The starting design was a 63-residue minibinder that lay against a helical surface of a tetratricopeptide repeat protein from Thiotrichales.

Target sequence: MYRDEAMEQYEKAVPLYERALGIKEKTLGKDHSDVATSLNNLAALYSSQGQYSEAVPLFERALHIVENRLGKDHPDTKSVRANHEALLEKMKQAQR

Starting binder sequence: PTAAERLMKEYYEKLDEAEWWHEVGSIGKEYDEILDKRGLPIEQVAAADRAEERAMYLKRKLQ

Predicted complex (target, then binder):
């Protein structure tokens, strides 16, 4: 597999994660912890592609859900918070 | 096993064989449509979760 096929695969991943998010929101509700998982996954995908502005609101929403549902000290909350902070750091570096 | 259980097993087996995201996406869409027509929303969520897990696995292999 060559880099052109790998890049095509990344582009096709976004619709997959968006479909999953939509299904979960519709069936489980927008504030369900499984929705936060999907938000975190989609945000991580955007971040890995350098699309930081798209990732920020998704991490923020995911963090809000997990903090409310699980508390600030829960391992999942800490993981999402760490991902959000790492993204913000990357954005500061990319501003150069 | 129920018809829904057989359908989900078939789905999981197809996903485990997928080597690219477009395959995961195509399989996911196909089975979501089947599950929706049969009125199986819990299975739709489970199927979506599994597609995300497979996509994450493939992402790690590419890195």
């Amino acid at each position: 597999m060559y880099r052109d096929e790998a890049m095509e695969q990344y582009e096709k991943a976004v619709p997959l994660y968006e479909r999953a998010l939509g299904i979960k929101e519709k069936t489980l509700g927008k504030d369900h912890s499984d929705v936060a998982t999907s938000l975190n996954n989609l945000a991580a995908l955007y971040s890995s592609q350098g699309q930081y502005s798209e990732a920020v609101p998704l991490f923020e929403r995911a963090l809000h859900i997990v903090e409310n549902r699980l508390g600030k000290d829960h391992p999942d909350t800490k993981s999402v918070r760490a991902n959000h902070e790492a993204l913000l750091e990357k954005m500061k570096q990319a501003q150069r | 096993p129920t018809a829904a259980e057989r359908l989900m097993k078939e789905y999981y087996e197809k996903l485990d064989e997928a080597e690219w995201w477009h395959e995961v996406g195509s399989i996911g869409k196909e089975y979501d449509e089947i599950l929706d027509k049969r009125g199986l929303p819990i299975e739709q969520v489970a199927a979506a979760d599994r597609a995300e897990e497979r996509a994450m696995y493939l992402k790690r292999k590419l890195q």

Every structure and effect described here was computed rather than measured.

Binder Trp20, in a loop, touched target Gln9. Along the binder's second helix, Trp21 covered target Gln9, Tyr10 and Ala13, Val24 met Leu16, and Asp32 met Ile23. From its third helix, Val45, Ala48 and Ala55 rested on the target between Leu16 and Leu28, while Asp49 and Glu52 both formed salt bridges with target Lys24. Each variant was compared with its parent sequence, the best design up to that point.

## Variant 1: Glu52Arg

Carrying Glu52Arg, the binder was severely impaired in predicted binding. The glutamate had packed against target Tyr17 and Ala20, paired with Lys24 and hydrogen-bonded to Ser38. With arginine, no reliable pose emerged, plausibly because a positive charge now faced the lysine.

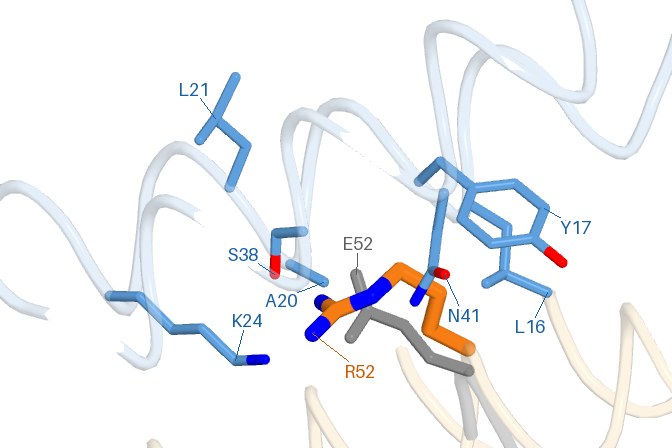
Glu52Arg overlaid on the parent pose, with the old side chain gray, the new one orange and target residues, including Tyr17, Lys24 and Ser38, blue. Here and below, any dashes link polar atoms that lie close in one sampled model; some don't hold up in repeat predictions, and the text doesn't count them.

## Variant 2: Gly28Phe

Gly28Phe was a predicted improvement on the parent sequence. Glycine had made no consistent contact from the second helix, whereas phenylalanine lay against target Arg19 and Ile23, probably burying their nonpolar carbons. Contact with target Leu16 also passed from binder Ala55 to Ala51. The substitution was carried forward.

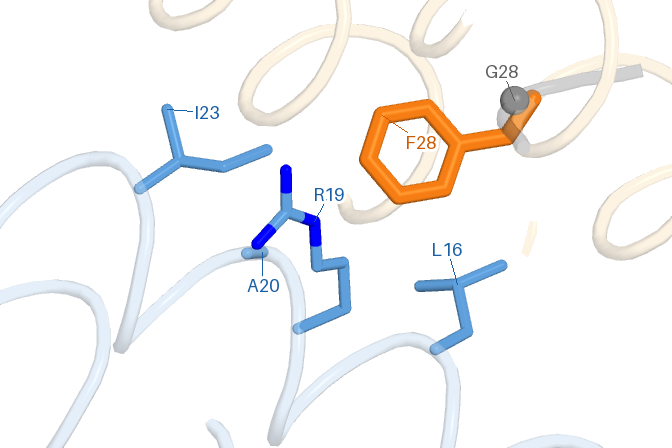
Gly28Phe beside target Leu16, Arg19, Ala20 and Ile23.

## Variant 3: Asp49Tyr

Modelling placed Asp49Tyr far below the parent sequence. Aspartate had paired with target Lys24, although close to the like charge of target Asp34. The variant could not be placed with confidence, suggesting that a bulky ring suited this polar site poorly.

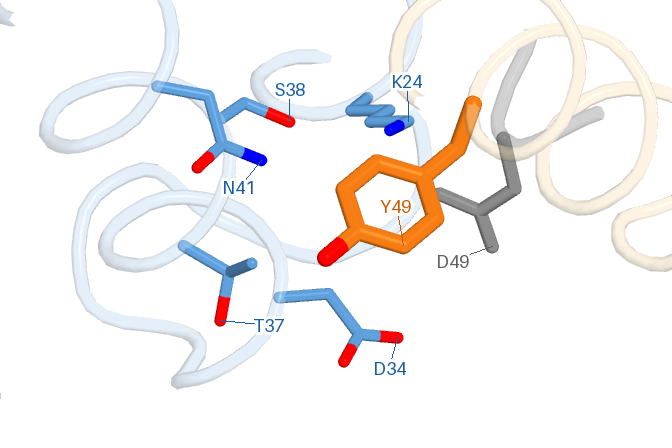
Asp49Tyr near target Lys24, Asp34 and Ser38.

## Variant 4: Asp32Gly

Asp32Gly was computed to be strongly affinity-reducing. In the parent sequence, now containing Phe28, Asp32 formed a salt bridge with target Arg19. Glycine left the binding mode uncertain; it removed the charge and may also have loosened the second helix.

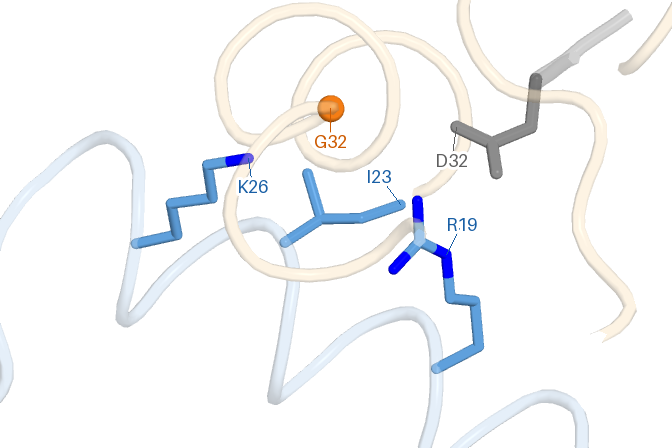
Asp32Gly overlaid on the parent pose near target Arg19, Ile23 and Lys26.

## Variant 5: Glu52Asp

Given Glu52Asp, the binder was expected to bind far worse. Aspartate kept the charge but was one methylene shorter, and no dependable complex resulted. Reaching target Lys24 and Ser38 while lying against Tyr17 and Ala20 apparently required the length of glutamate.

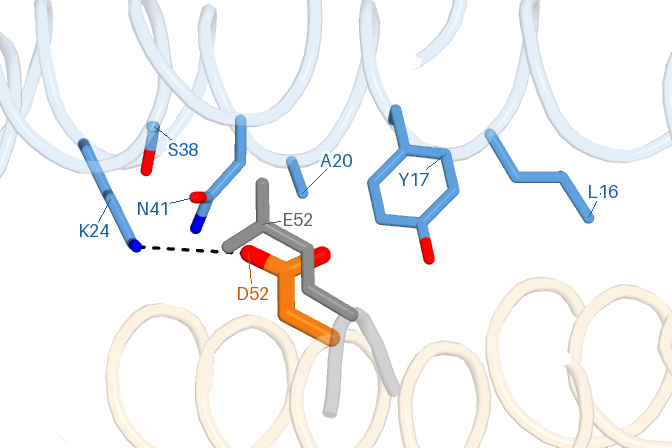
Glu52Asp among target Tyr17, Ala20, Lys24 and Ser38.

## Variant 6: Phe28Glu

With Phe28Glu swapped in, the design ended up a much weaker predicted binder. The ring had covered target Arg19 and Ile23. Although glutamate could in principle pair with arginine, the pose became uncertain, implying that nonpolar coverage mattered more here.

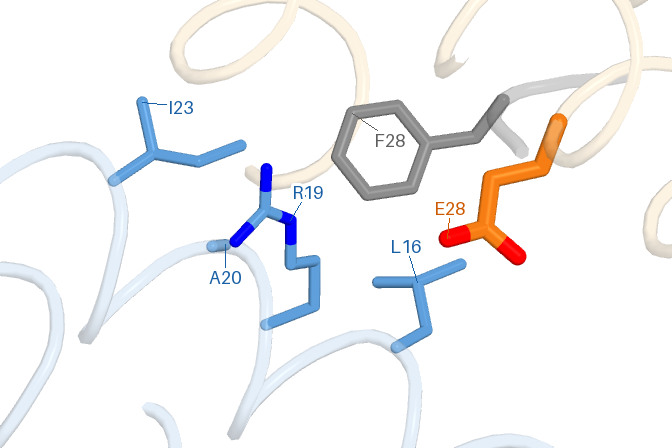
Phe28Glu overlaid on the parent pose beside target Arg19 and Ile23.

## Variant 7: Ala48Lys

Bearing Ala48Lys, the binder was greatly impaired in modelled binding. Ala48 had sat against target Ala20, a pairing of small side chains that lets helices approach closely. Lysine gave no credible arrangement, probably for lack of room.

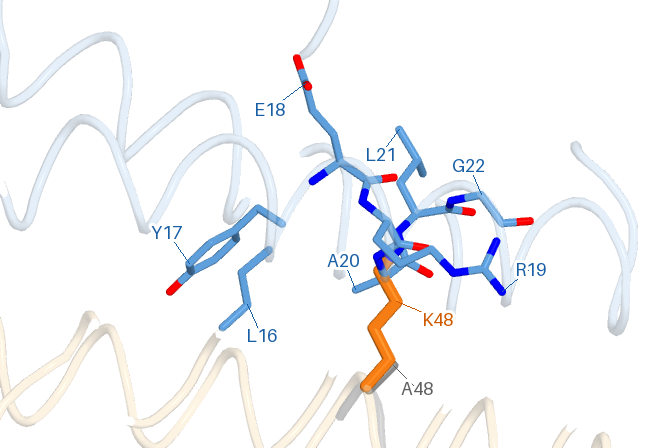
Ala48Lys overlaid on the parent pose near target Tyr17, Arg19 and Ala20.

## Variant 8: Glu19Ala

Glu19Ala was a large predicted regression from the parent sequence. This binder loop residue had no persistent contact with the target, yet replacing it left the complex poorly defined. The contacts did not explain the result.

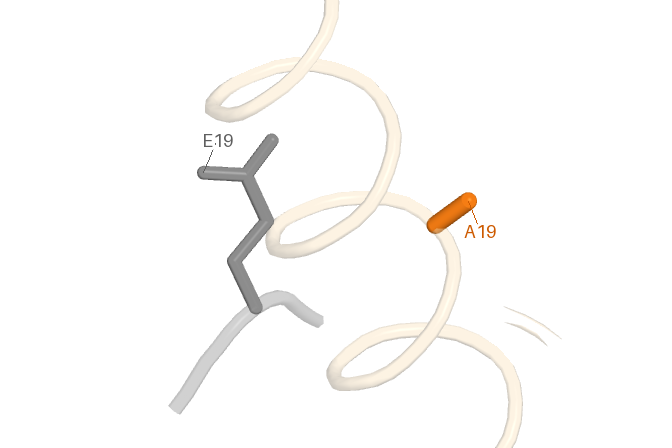
Glu19Ala overlaid on the parent pose, with no target residue near enough to draw.

## Variant 9: Val45Trp

The calculation put Val45Trp far below the parent sequence. Valine had fitted against target Lys24, Thr27 and Leu28. Tryptophan kept Lys24 and Leu28 but lost Thr27. Elsewhere, binder Trp20 left target Gln9 and binder Asp49 moved away from target Asp34, suggesting that the large ring shifted how the binder sat.

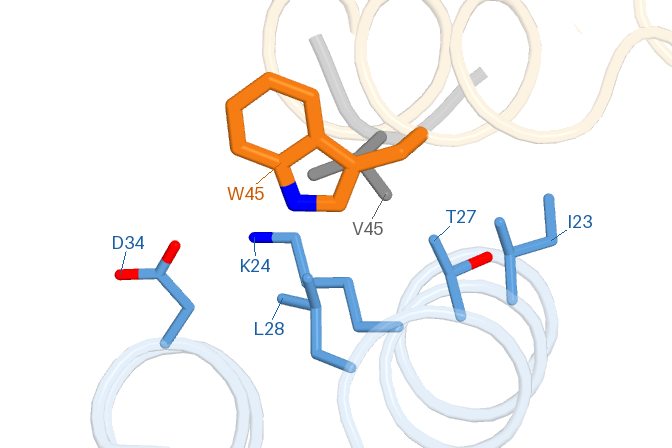
Val45Trp beside target Lys24, Thr27 and Leu28.

## Variant 10: Ala48Val

Ala48Val was predicted to reduce affinity sharply. Where alanine had met target Ala20, valine yielded no trustworthy pose. Since this modest, uncharged enlargement fared badly, as lysine had, size seemed the likely constraint.

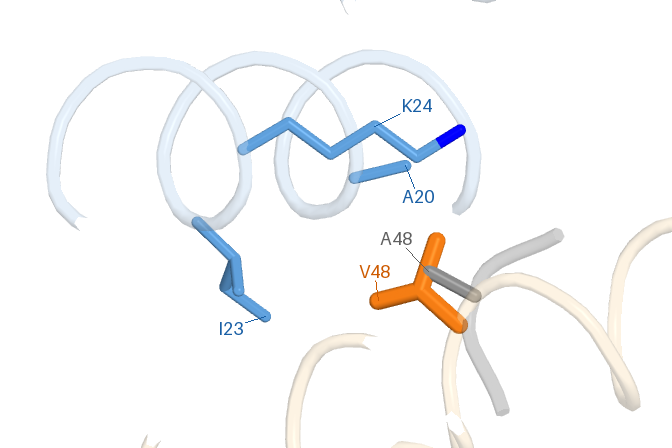
Ala48Val near target Ala20, Ile23 and Lys24.

## Variant 11: Asp32Tyr

With Asp32Tyr, the binder was expected to hold the target much less well. Tyrosine could not reproduce the salt bridge to target Arg19, and the binder's placement was doubtful. Together with the glycine variant, this pointed to a need for negative charge.

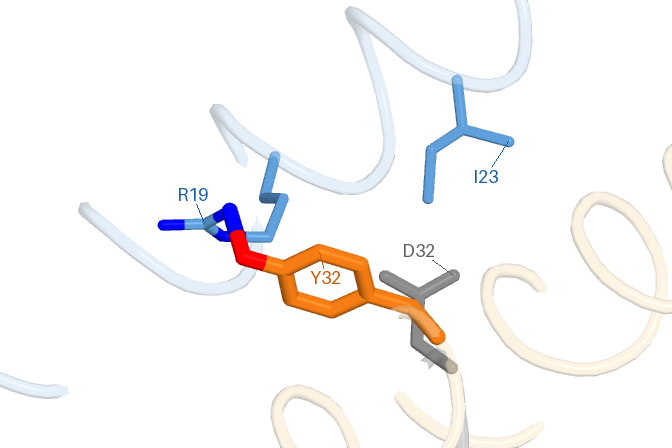
Asp32Tyr beside target Arg19 and Ile23.

## Variant 12: Glu19Gln, Phe28Glu, Ile42Trp

Introducing Glu19Gln, Phe28Glu and Ile42Trp produced a far weaker predicted binder. Previously, Glu19 had lacked a regular partner, Phe28 had covered target Arg19 and Ile23, and Ile42 had grazed target Thr27. No clear pose remained. Phe28Glu had been damaging alone and could have sufficed, so the effects of the other two were unknown.

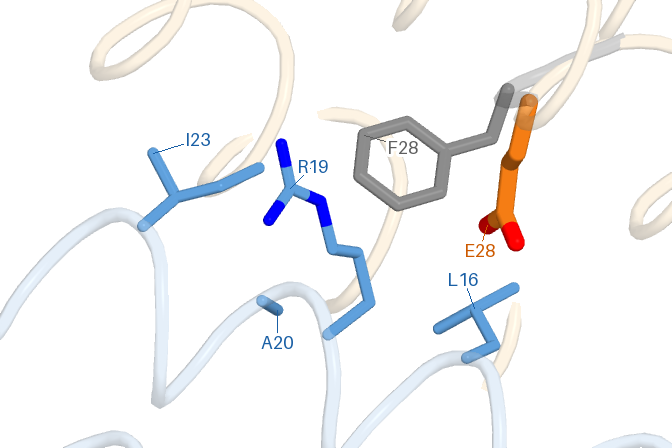
Phe28Glu overlaid on the parent pose among target Leu16, Arg19, Ala20 and Ile23.

## Variant 13: Asp49Thr

Carrying Asp49Thr, the binder was improved in predicted binding. The salt bridge to target Lys24 became a hydrogen bond, and the close approach of like charges at target Asp34 disappeared. Threonine probably relieved repulsion while remaining, unlike tyrosine, small enough to fit. Binder Phe28 also gained target Leu16, while binder Trp20 lost target Gln9. This variant became the parent sequence.

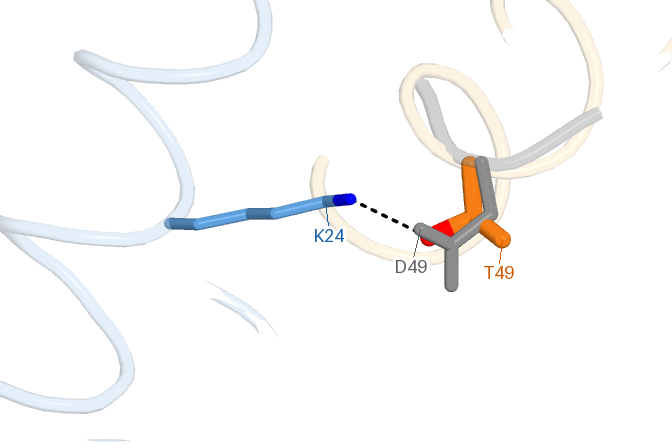
Asp49Thr beside target Lys24.

## Variant 14: Glu52Phe

Glu52Phe marked a steep computed decline from the parent sequence. A ring might have packed against target Tyr17 and Ala20, but it could not replace the glutamate's polar bonds to Lys24 and Ser38. No convincing complex was obtained.

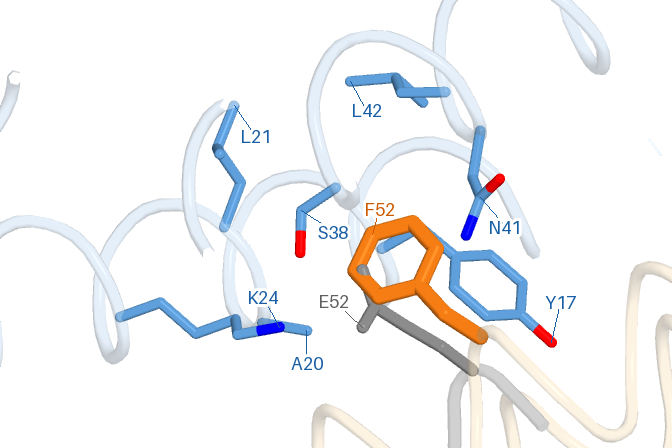
Glu52Phe among target Tyr17, Ala20, Lys24 and Ser38.

## Variant 15: His22Asn, Pro41His, Glu52Ser

Prediction ranked the combination of His22Asn, Pro41His and Glu52Ser far below the parent sequence. Asn22, like the histidine before it, only brushed target Gln9, and His41 skimmed target Thr27 where proline had packed against it. Ser52 retained target Tyr17 but lost Ala20, Lys24 and Ser38. Those losses were a likely cause, although the serine was not tested alone.

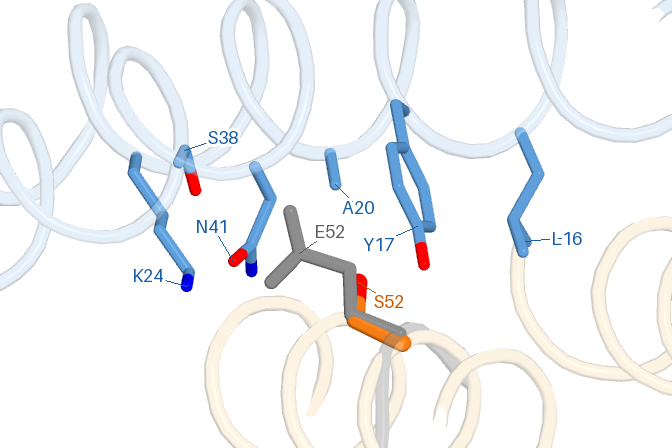
Glu52Ser near target Tyr17, Ala20, Lys24 and Ser38.

## Variant 16: Trp21Ile, Val45Ile, Leu62Lys

Together, Trp21Ile, Val45Ile and Leu62Lys were modelled as strongly affinity-reducing. Trp21 had contacted target Gln9 and Tyr10, Val45 target Thr27 and Leu28, and Leu62 target Ala6. Packing was thus altered at both ends of the interface, and without a reliable pose no single substitution could be blamed.

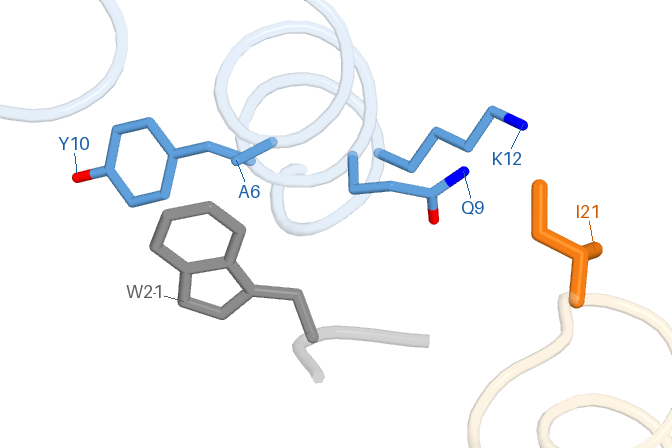
Trp21Ile overlaid on the parent pose near target Gln9, Tyr10 and Lys12.

## Variant 17: Gln44Tyr, Ala51Phe, Glu52Val

Given Gln44Tyr, Ala51Phe and Glu52Val, the binder was expected to bind much worse. Rings replaced Gln44, which had met target Ile23, and Ala51, which had met target Leu16, while valine removed the carboxylate serving target Lys24 and Ser38. The pose was unresolved. Losing Glu52 may have been enough, though crowding could have contributed.

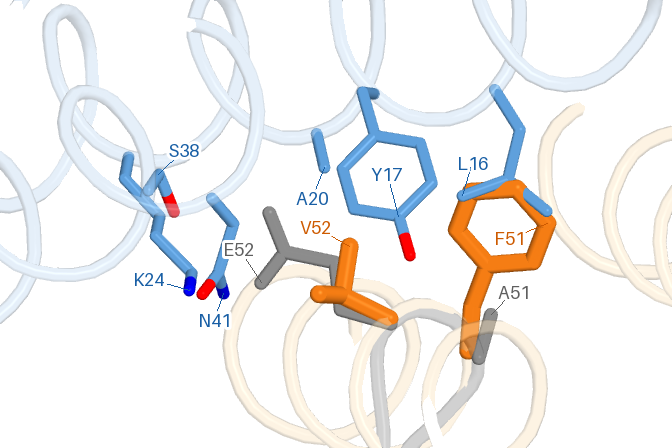
Glu52Val and Ala51Phe overlaid on the parent pose near target Leu16, Tyr17, Lys24 and Ser38.

## Variant 18: Lys59Leu

With Lys59Leu swapped in, predicted binding ended up about level with the parent sequence. Lysine had rested on target Tyr10, whereas leucine rested on Gln9. Binder Trp21 exchanged target Tyr10 for Lys12 and a hydrogen bond to Gln9, and binder Glu52 gained a backbone hydrogen bond to target Tyr17. However, binder Val24 and Ala51 both lost target Leu16. Gains and losses apparently cancelled, and the parent sequence was retained.

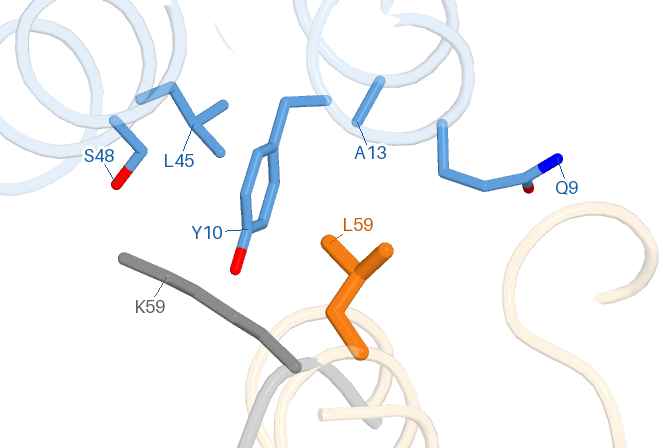
Lys59Leu near target Gln9, Tyr10 and Ala13.

## Variant 19: Trp20Thr, Trp21Val, Lys59Leu

Carrying Trp20Thr, Trp21Val and Lys59Leu, the binder was improved in modelled binding. Thr20 lightly touched target Gln9, where Trp20 had no lasting contact. Trp21 had lain on target Gln9 and Tyr10; Val21 instead packed against Gln9, Lys12 and Ala13 and made a backbone hydrogen bond to Gln9. Leu59 reached target Gln9 as well as the Tyr10 that lysine had touched.

Elsewhere, binder Leu62 gained target Gln9, Gln63 hydrogen-bonded to target Tyr10, and Glu52 added a backbone hydrogen bond to target Tyr17, while Gln44 lost target Ile23. Because Lys59Leu alone had changed little, the gain probably required one or both tryptophan replacements, perhaps because smaller side chains let this end settle closer. All three substitutions were kept.

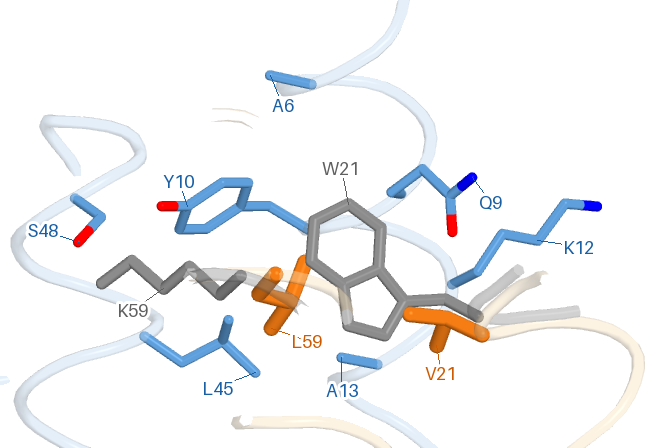
Trp21Val and Lys59Leu among target Gln9, Tyr10, Lys12 and Ala13.

## The resulting design

Variant 19 was the best overall, with predicted binding far better than that of the starting design. It combined Trp20Thr, Trp21Val, Gly28Phe, Asp49Thr and Lys59Leu.

Final binder sequence: PTAAERLMKEYYEKLDEAETVHEVGSIFKEYDEILDKRGLPIEQVAAATRAEERAMYLLRKLQ

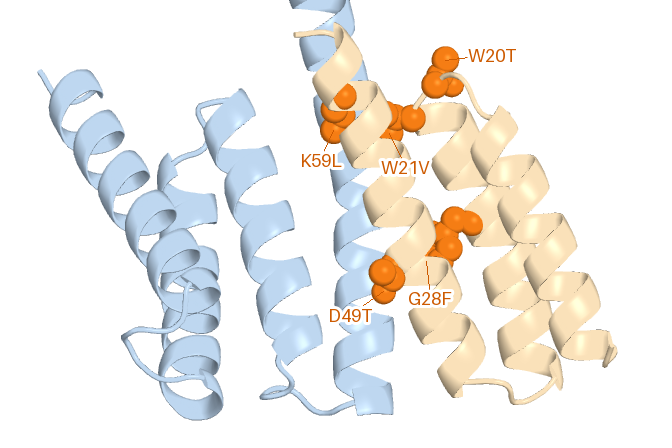
The whole final complex, with the target pale blue, the binder pale orange and side chains that differ from the start shown as orange spheres.

The predictions favored two acidic anchors on the binder: Glu52, long enough to reach target Lys24 and Ser38, and Asp32, opposite target Arg19. At binder position 49, close to target Asp34, they preferred a small, neutral hydrogen-bonding residue, threonine.

The favored nonpolar side chains appeared to match the space available: an aromatic ring at binder position 28 over target Leu16, Arg19 and Ile23, alanine at 48 against target Ala20, and valine at 45 against target Lys24, Thr27 and Leu28. Around target Gln9 and Tyr10, binder Thr20, Val21 and Leu59 were favored as a set, supported by Leu62 and Gln63.

The predictions argued against replacing either acidic anchor, placing an acid at binder position 28, enlarging Ala48, or putting large rings at 45 or 49. They also favored keeping binder Glu19, although no interface contact showed why.